Q: What chemical problem does this site on the bacterial DUF952 domain-containing protein pose?

A: It mixes arginines and histidines with acidic and nonpolar side chains, so a binder must bury surface without stranding charges. Every structure and outcome discussed here is computed, not measured.

Q: The target sequence is: MSRVYKILTRAEWEAARAAGRFEGSAVDRQDGFIHFSTAAQAQETARRHFAGQADLVVLEIEADDLGPGLKFEPSRGGDLFPHLYGPLDVAHVRAVTDAPPDADGVPQTGLSA

The starting nanobody is: QVQLVESGGGLVQSGDSLRLSCTASGRIEDFSYIGWYRQAPGKRRELVADIIRGDIIYYADSVKGRFTISRDNTKDTVYLQMNSLKPEDTAVYYCNADYRSRTSDYWGKGTQVTVSS

Folding the sequences together gives this model.
Amino acid sequence: MSRVYKILTRAEWEAARAAGRFEGSAVDRQDGFIHFSTAAQAQETARRHFAGQADLVVLEIEADDLGPGLKFEPSRGGDLFPHLYGPLDVAHVRAVTDAPPDADGVPQTGLSA
Amino acid sequence: QVQLVESGGGLVQSGDSLRLSCTASGRIEDFSYIGWYRQAPGKRRELVADIIRGDIIYYADSVKGRFTISRDNTKDTVYLQMNSLKPEDTAVYYCNADYRSRTSDYWGKGTQVTVSS
């Protein structure tokens, strides 16, 4: 069983909790699927795409709970990244963790390869 | 479609300097990530240096103090200044960038750097 992770702002997460589902960040809606990371991918995603942003959280979800809409597709470096075609039901979120920035402003997810 | 074109590679001797350029067909200030990688024959591609949003710069330990990454947004170009070159720096050097989205990244075709003893 594998876990997948979503980095987003706390504001986005709180709005999703109130709505019962997460429809995606702006880039997710533009791309047509919600971007996730594996544990090995999450910290580099935070560094590349979230540096300088504050008040970030990481959602932890069991991949099997997302059903057939979750696809592992080539992306950064040709590696397979989890993409969810459809909204995330917030009931599937197993944990929410802060990703505080380090001294350089890089959010620290606590996840590693 | 964004294209990345590397230039500035060549054959040099140990101790020499080279400056690599990576020119984008789009605006480099719109990228969240631009990095230089290298791949020596029979080895995995490795990160050399990169710049992320906010001009946060990383260097691999093997090149710290010898290489400098910089960018010129007016020319849509990222540079890798390589000083005190060693034979171990011999590789194909690739430019890699993420542009406004995490859907896919972009790679150049590479430029060969060969450092002889």
């Amino acid at each position: 069983m594998s876990r997948v992770y979503k980095i987003l702002t706390r504001a986005e997460w709180e709005a999703a909790r109130a709505a019962g589902r997460f429809e995606g960040s702006a880039v997710d809606r533009q791309d047509g699927f919600i971007h996730f990371s594996t544990a090995a991918q999450a910290q580099e995603t935070a560094r590349r795409h979230f540096a300088g942003q504050a008040d970030l959280v990481v959602l932890e979800i069991e991949a099997d709970d997302l059903g057939p809409g979750l696809k592992f597709e080539p992306s950064r470096g040709g590696d397979l990244f989890p993409h969810l075609y459809g909204p995330l039901d917030v009931a599937h979120v197993r944990a929410v963790t802060d990703a505080p920035p380090d001294a350089d402003g890089v959010p620290q997810t606590g996840l590693s390869a | 479609q964004v294209q990345l074109v590397e230039s500035g590679g060549g054959l040099v001797q140990s101790g020499d300097s080279l400056r690599l350029s990576c020119t984008a067909s789009g605006r480099i200030e719109d990228f969240s990530y631009i990095g230089w990688y290298r791949q020596a024959p029979g080895k995995r591609r490795e990160l050399v240096a990169d710049i992320i949003r906010g001009d946060i710069i990383y260097y691999a330990d093997s090149v710290k103090g010898r290489f400098t990454i910089s960018r010129d947004n007016t020319k849509d170009t990222v540079y890798l200044q390589m000083n005190s070159l060693k034979p171990e720096d011999t590789a194909v050097y690739y430019c890699n960038a993420d542009y406004r989205s995490r859907t896919s990244d972009y790679w150049g075709k590479g430029t060969q750097v060969t450092v002889s003893s």

Numbering runs sequentially along each chain, not by an antibody scheme. What does the first substitution, Asp98Ser in CDR3, do?

A: Asp98 forms a salt bridge with the target's Arg48 and a hydrogen bond with its His49. The variant ranks worse than the start and has no reliable pose. Serine cannot pair charges with arginine, a likely cause.

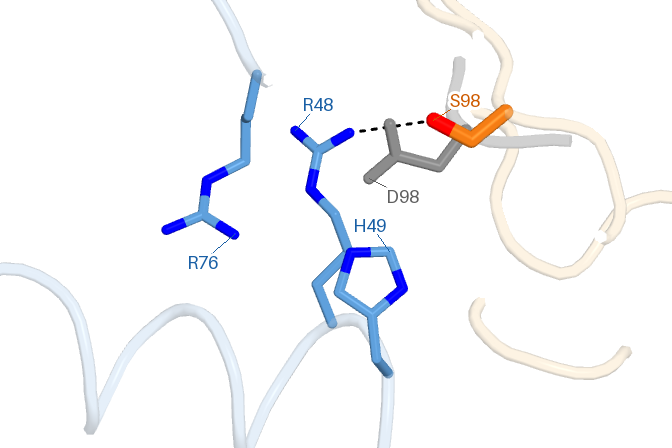
Asp98Ser beside the target's Arg48, His49 and Arg76, with the old side chain gray, the new one orange and target residues blue. Each close-up shows one of several predicted models, with close polar atoms joined by dashes; some don't hold up in repeat predictions, and the text doesn't count them.

Q: What about Tyr33Leu in CDR1 with Ile52Thr in CDR2?

A: Tyr33 rests against the target's Arg48, and Ile52 against its Arg47 and Ala51. Predicted affinity falls, and the binder's placement becomes uncertain. Lost nonpolar contact at either position could be responsible.

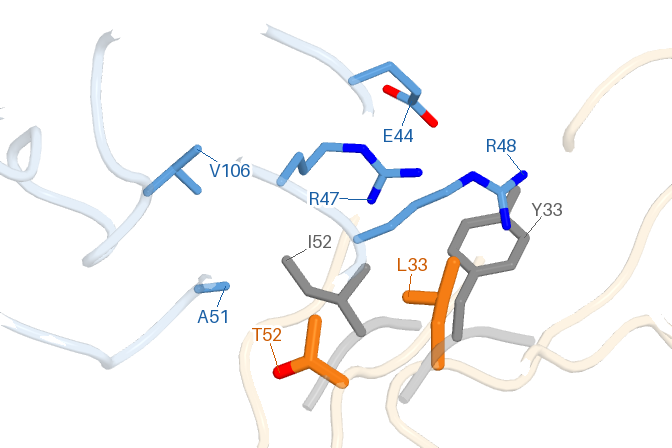
Tyr33Leu and Ile52Thr near the target's Arg47, Arg48 and Ala51.

Q: And Ile52Val with Gly54Ala?

A: Ile52 has those same partners, while Gly54, also in CDR2, has no lasting contact. The pair outperforms the start in silico and becomes the running best. Val52 lies against the target's Arg47 and Arg48, and Ala54 grazes its Ala51 and Gly52. The binder's Arg53 and Ile56 gain contacts too, so the loop may sit more snugly.

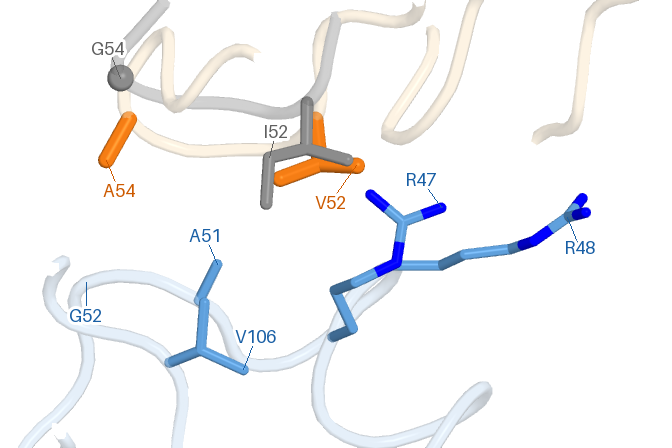
Ile52Val and Gly54Ala with the target's Arg47, Arg48, Ala51 and Gly52.

Q: How do Asp98Glu and Thr103Trp fare on that design?

A: Asp98 holds the target's Arg48 and His49, while Thr103 in CDR3 touches its Phe33 and makes a backbone hydrogen bond to its Ser75. Predicted affinity rises, and both are kept. Glu98 preserves the aspartate's interactions. Trp103 contacts the target's Val27, His35, Thr45, His49 and Phe50, with hydrogen bonds to His49 and, through backbone, Asp31. The broad ring plausibly buries more surface, though neither substitution is tested alone.

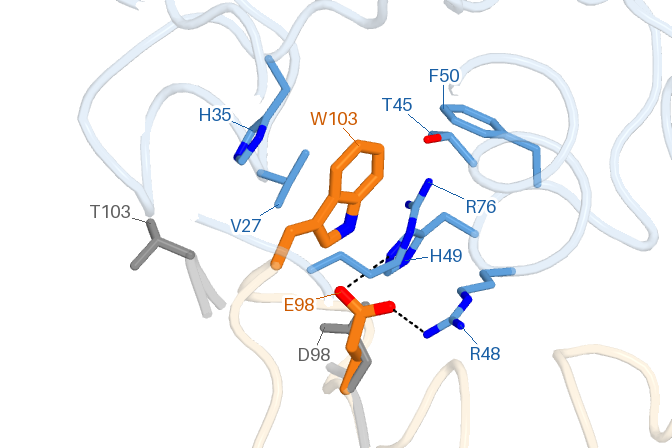
Asp98Glu and Thr103Trp with the target's His35, Arg48, His49 and Phe50, the old binder overlaid on the new pose.

Q: What follows from Ile56Tyr with Glu98Val?

A: Ile56 in CDR2 lies on the target's Asp104, Gly105 and Val106, and Glu98 bridges to its Arg48. This ranks far below the running best. Tyr56 shifts toward the target's Ala51 and Gly52, and Val98 merely touches its His49. The binder's Asp105 takes up Arg48, but apparently cannot make up for the losses.

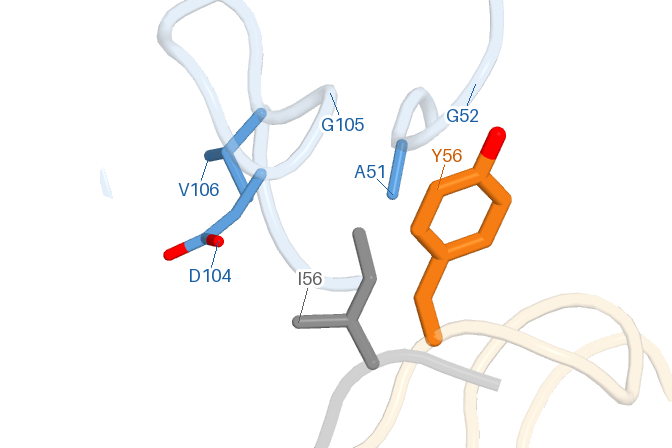
Ile56Tyr among the target's Ala51, Gly52, Asp104 and Val106.

Q: What does Tyr58Glu do?

A: Tyr58 in CDR2 only brushes the target's Arg47. With glutamate the design ranks higher and becomes the running best. Glu58 lies along Arg47 and forms a salt bridge, which probably outweighs the binder's Arg53 letting go of the target's His49.

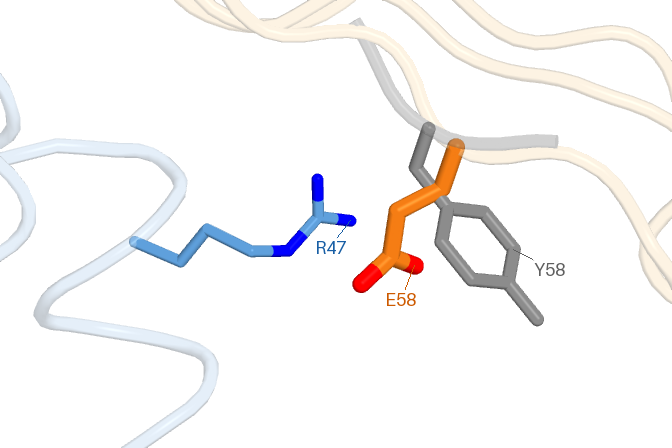
Tyr58Glu beside the target's Arg47.

Q: And Tyr99Leu with Ser101Pro, both in CDR3?

A: Tyr99 grazes the target's His49, and Ser101 its Val27 and Gln30. The ranking is essentially unchanged, so neither is kept. Leu99 finds no steady partner, while Pro101 meets the target's Asp31 and makes a backbone hydrogen bond to its His35. Small losses elsewhere may offset the gains.

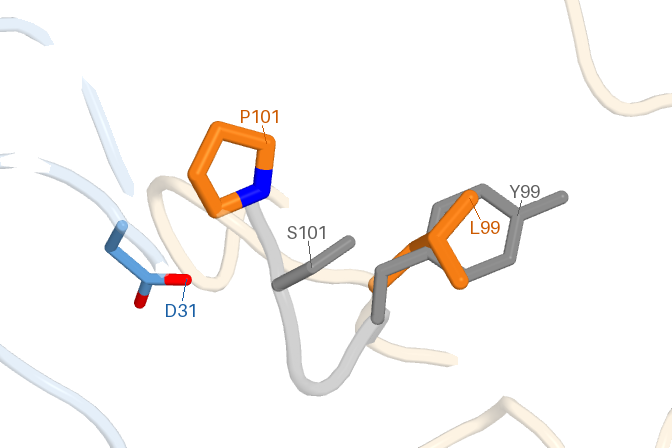
Tyr99Leu and Ser101Pro with the target's Asp31, the old binder overlaid on the new pose.

Q: What happens with Ser32His and Val52Asp?

A: Ser32 in CDR1 hydrogen-bonds to the target's His49 and Arg48 backbone, and Val52 lies against its Arg47 and Arg48. Predicted affinity falls sharply, and no dependable pose emerges. Histidine may crowd the serine's space, or aspartate may suit a nonpolar contact poorly, even beside arginines.

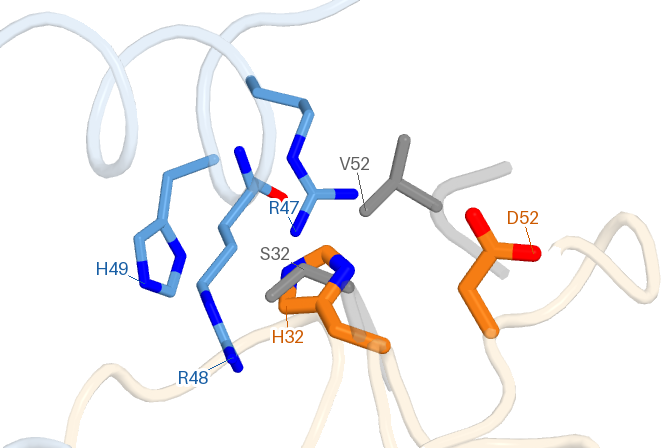
Ser32His and Val52Asp by the target's Arg47, Arg48 and His49.

Q: How about Asn96Glu with Asp105Tyr, in CDR3?

A: Asn96 skims the target's Arg48, while Asp105 touches its Arg76 and hydrogen-bonds to its Gly77 backbone. The pair ranks much worse. Glu96 gains a salt bridge to Arg48, but Tyr105 loses the Gly77 bond, and the binder's Ser32 and Trp103 each lose a hydrogen bond. The added charge pair seems not to repay that disruption.

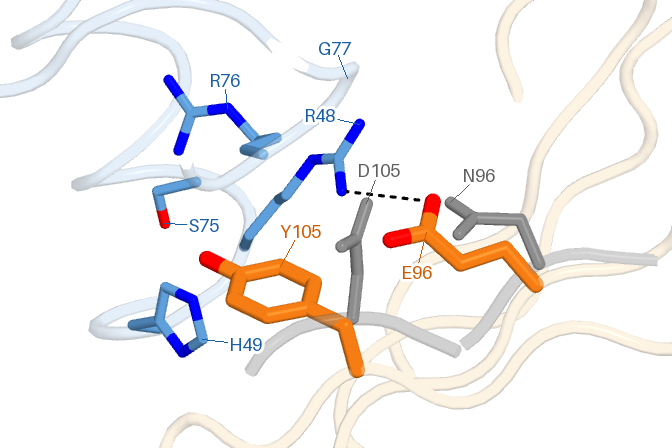
Asn96Glu and Asp105Tyr with the target's Arg48, Arg76 and Gly77.

Q: And Ser32Trp with Ser101Asp?

A: Ser32 bonds to the target's Arg48 and His49, while Ser101 sits at the fringe. This underperforms badly in silico. Trp32 keeps the Arg48 backbone bond but loses His49, and Asp101 still only grazes the target's Val27 and Gln30. Bulk at position 32 is the likelier problem.

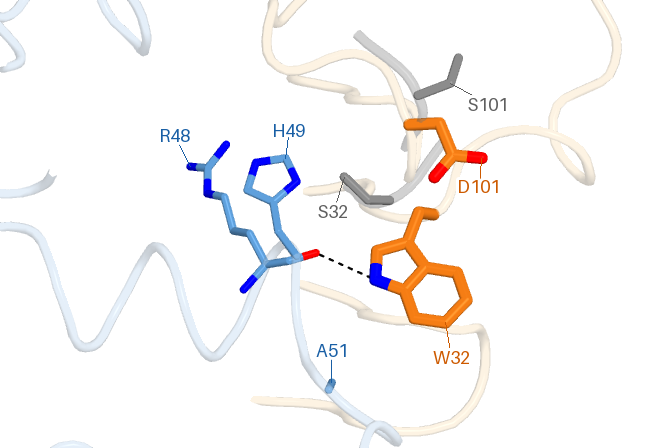
Ser32Trp and Ser101Asp with the target's Arg48, His49 and Ala51.

Q: What does Tyr33Leu do alone?

A: Tyr33 leans on the target's Arg48. Predicted affinity holds about level, and the tyrosine stays. Leu33 makes the same contact, so the ring seems dispensable. That points to Ile52Thr as the trouble in the second step, although the surrounding design has since changed.

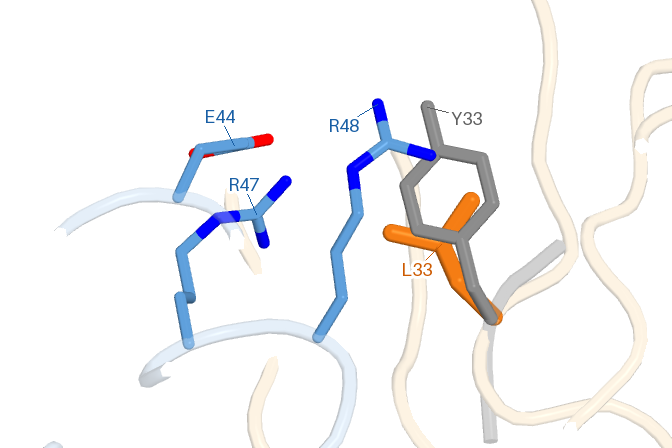
Tyr33Leu near the target's Glu44, Arg47 and Arg48.

Q: What about Ser32Gln with Glu98Arg?

A: Both original residues hydrogen-bond to the target's His49, and Glu98 pairs with its Arg48. The variant ranks far lower, with no trustworthy pose. Arg98 would bring positive charge to the target's arginines, and glutamine may be too long for position 32.

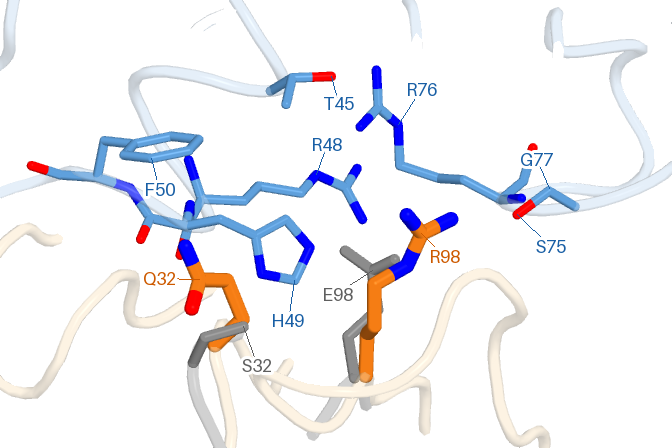
Ser32Gln and Glu98Arg near the target's Arg48, His49 and Arg76, the variant overlaid on the earlier design's pose.

Q: And Ser32Leu with Glu58Asp?

A: Ser32 bonds to the target's Arg48 and His49, and Glu58 pairs with its Arg47. Predicted affinity falls steeply. Both replacements make only glancing contact with those partners. Leucine has no hydroxyl to bond with, and aspartate is probably too short for the salt bridge.

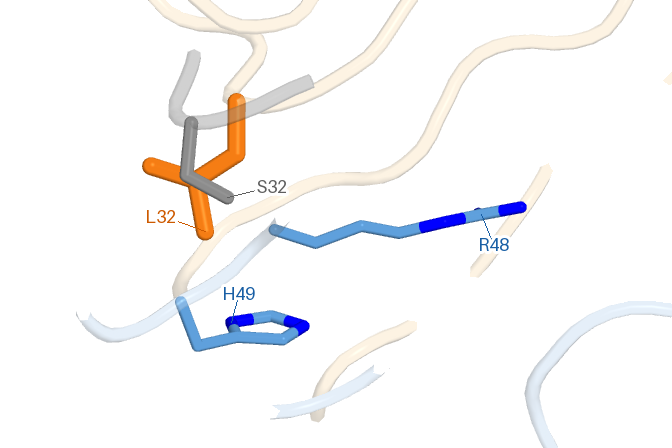
Ser32Leu beside the target's Arg48 and His49.

Q: How do Val52Asn and Asp105Glu fare?

A: Val52 lies against the target's Arg47 and Arg48, and Asp105 meets its Arg76 and Gly77. The design ranks much worse. Asn52 trades its packing for a hydrogen bond to the target's Ala51 backbone. Glu105 keeps Gly77 and reaches Arg48, while the binder's Ser32 and Tyr37 lose hydrogen bonds. The new polar links apparently cannot replace the original fit.

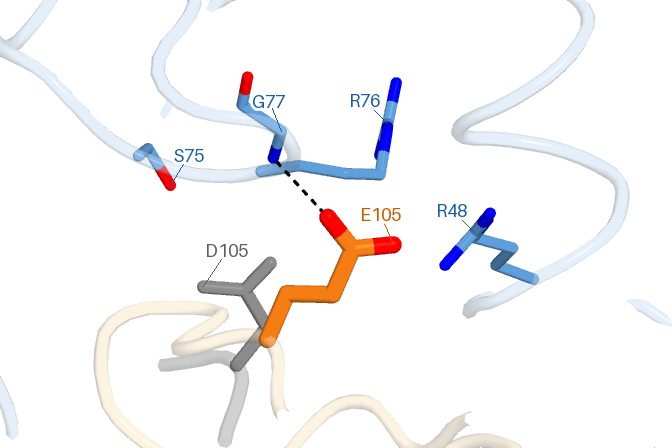
Asp105Glu with the target's Arg48, Arg76 and Gly77.

Q: What comes of Asp50Phe with Asn96Gly?

A: Asp50 in CDR2 pairs with the target's Arg47 but sits near its like-charged Glu44, and Asn96 skims its Arg48. Predicted affinity falls a long way, leaving the pose unresolved. Losing the salt bridge may cost more than relieving the repulsion saves, though glycine could also loosen the base of CDR3.

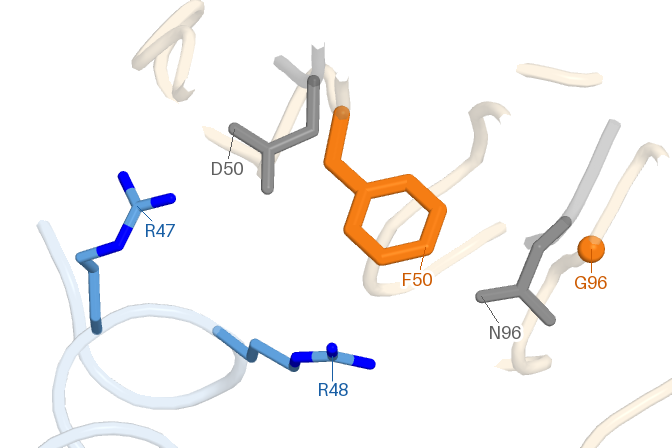
Asp50Phe and Asn96Gly by the target's Arg47 and Arg48.

Q: And Asp55Gly with Tyr99Gly?

A: Asp55 in CDR2 has no steady partner, and Tyr99 grazes the target's His49. The pair outperforms the running best in silico and replaces it. Neither glycine adds a contact, but the binder's Glu98 gains a salt bridge to the target's Arg76, and its Arg102 a backbone hydrogen bond to the target's Asp31. Tyr37 and Trp103 in the binder each give up a hydrogen bond. Backbone freedom may let the loops settle differently.

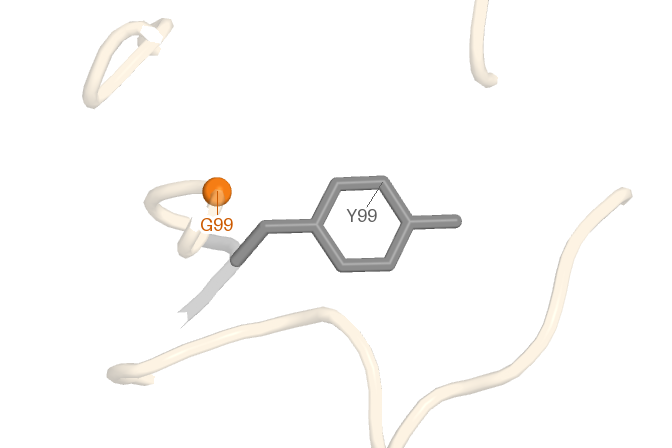
Tyr99Gly, with no target residue near enough to draw.

Q: What about Val52Leu with Asp105Tyr?

A: Val52 packs against the target's Arg47 and Arg48, and Asp105 bonds to its Gly77 backbone. This ranks far lower and yields no convincing pose. Leucine may be the wrong shape, but Tyr105, already part of one poor variant, could be enough to explain it.

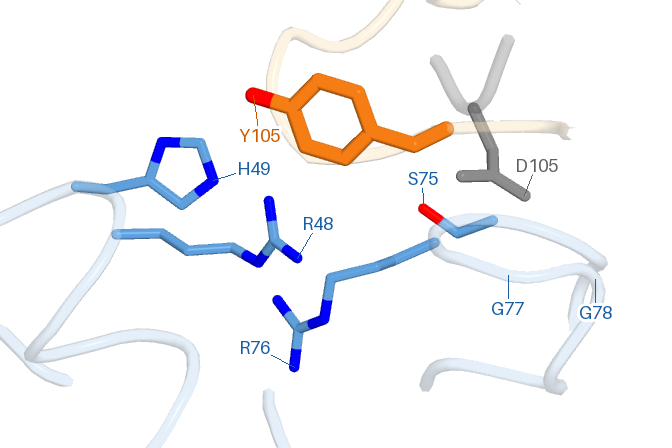
Asp105Tyr near the target's Arg48, Arg76 and Gly77.

Q: What does Gly99Ser do?

A: Gly99 only brushes the target's His49. Predicted affinity falls. Ser99 brushes it too, but the binder's Glu98 loses the target's Arg76, and its Arg102 loses hydrogen bonds to the target's Asp31. This suggests that glycine permits a loop shape that positions its neighbors.

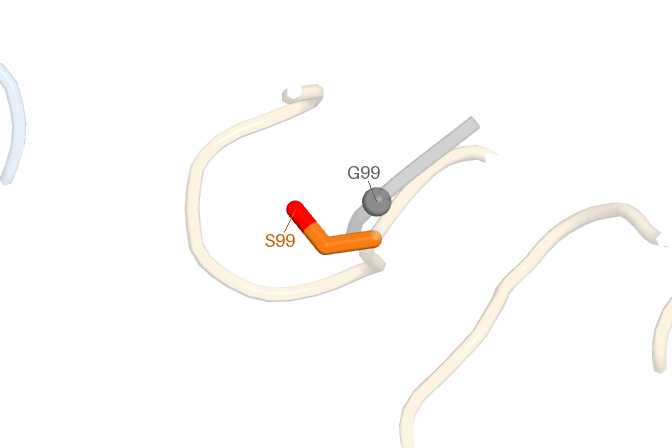
Gly99Ser, with no target residue within drawing range.

Q: And Asn96Arg?

A: Asn96 lightly touches the target's Arg48. The variant underperforms the running best in silico. Arg96 puts positive charge beside Arg48, and repulsion probably outweighs the packing gained elsewhere.

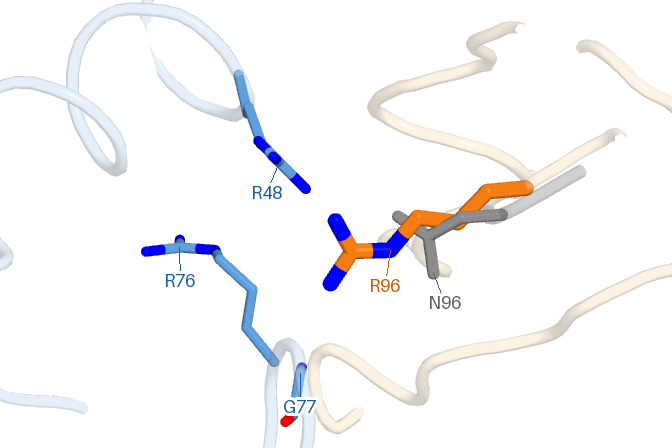
Asn96Arg with the target's Arg48, Arg76 and Gly77.

Q: Which design ranks best overall?

A: The one carrying Ile52Val, Gly54Ala, Asp55Gly, Tyr58Glu, Asp98Glu, Tyr99Gly and Thr103Trp. It ranks far above the start, with a confidently predicted interface.

Its sequence is: QVQLVESGGGLVQSGDSLRLSCTASGRIEDFSYIGWYRQAPGKRRELVADIVRAGIIEYADSVKGRFTISRDNTKDTVYLQMNSLKPEDTAVYYCNAEGRSRWSDYWGKGTQVTVSS

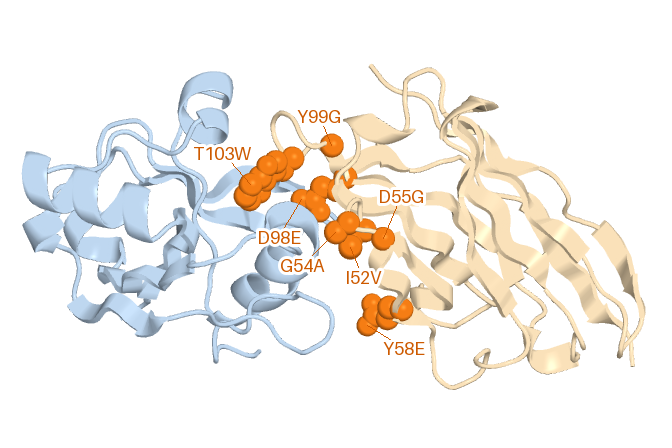
The final complex, with the target pale blue, the binder pale orange and side chains that differ from the start as orange spheres.

Q: So what does this target want from a binder?

A: The predictions favor well-placed acids facing its arginines: the binder's Asp50 and Glu58 for the target's Arg47, and Glu98 for its Arg48 and Arg76. They favor a small hydrogen-bonding Ser32 at the target's His49, Trp103 against its His35, Thr45 and His49, and Asp105 at its Gly77 backbone. In the binder, compact nonpolar Val52 and Ile56 supply packing, glycine suits position 99, and position 33 accepts tyrosine or leucine.

They disfavor positive charge at binder positions 96 and 98, removing the acid at 98, larger residues at 32, polar ones at 52 and tyrosine at 105. Much of this rests on paired substitutions, so individual contributions remain inferences.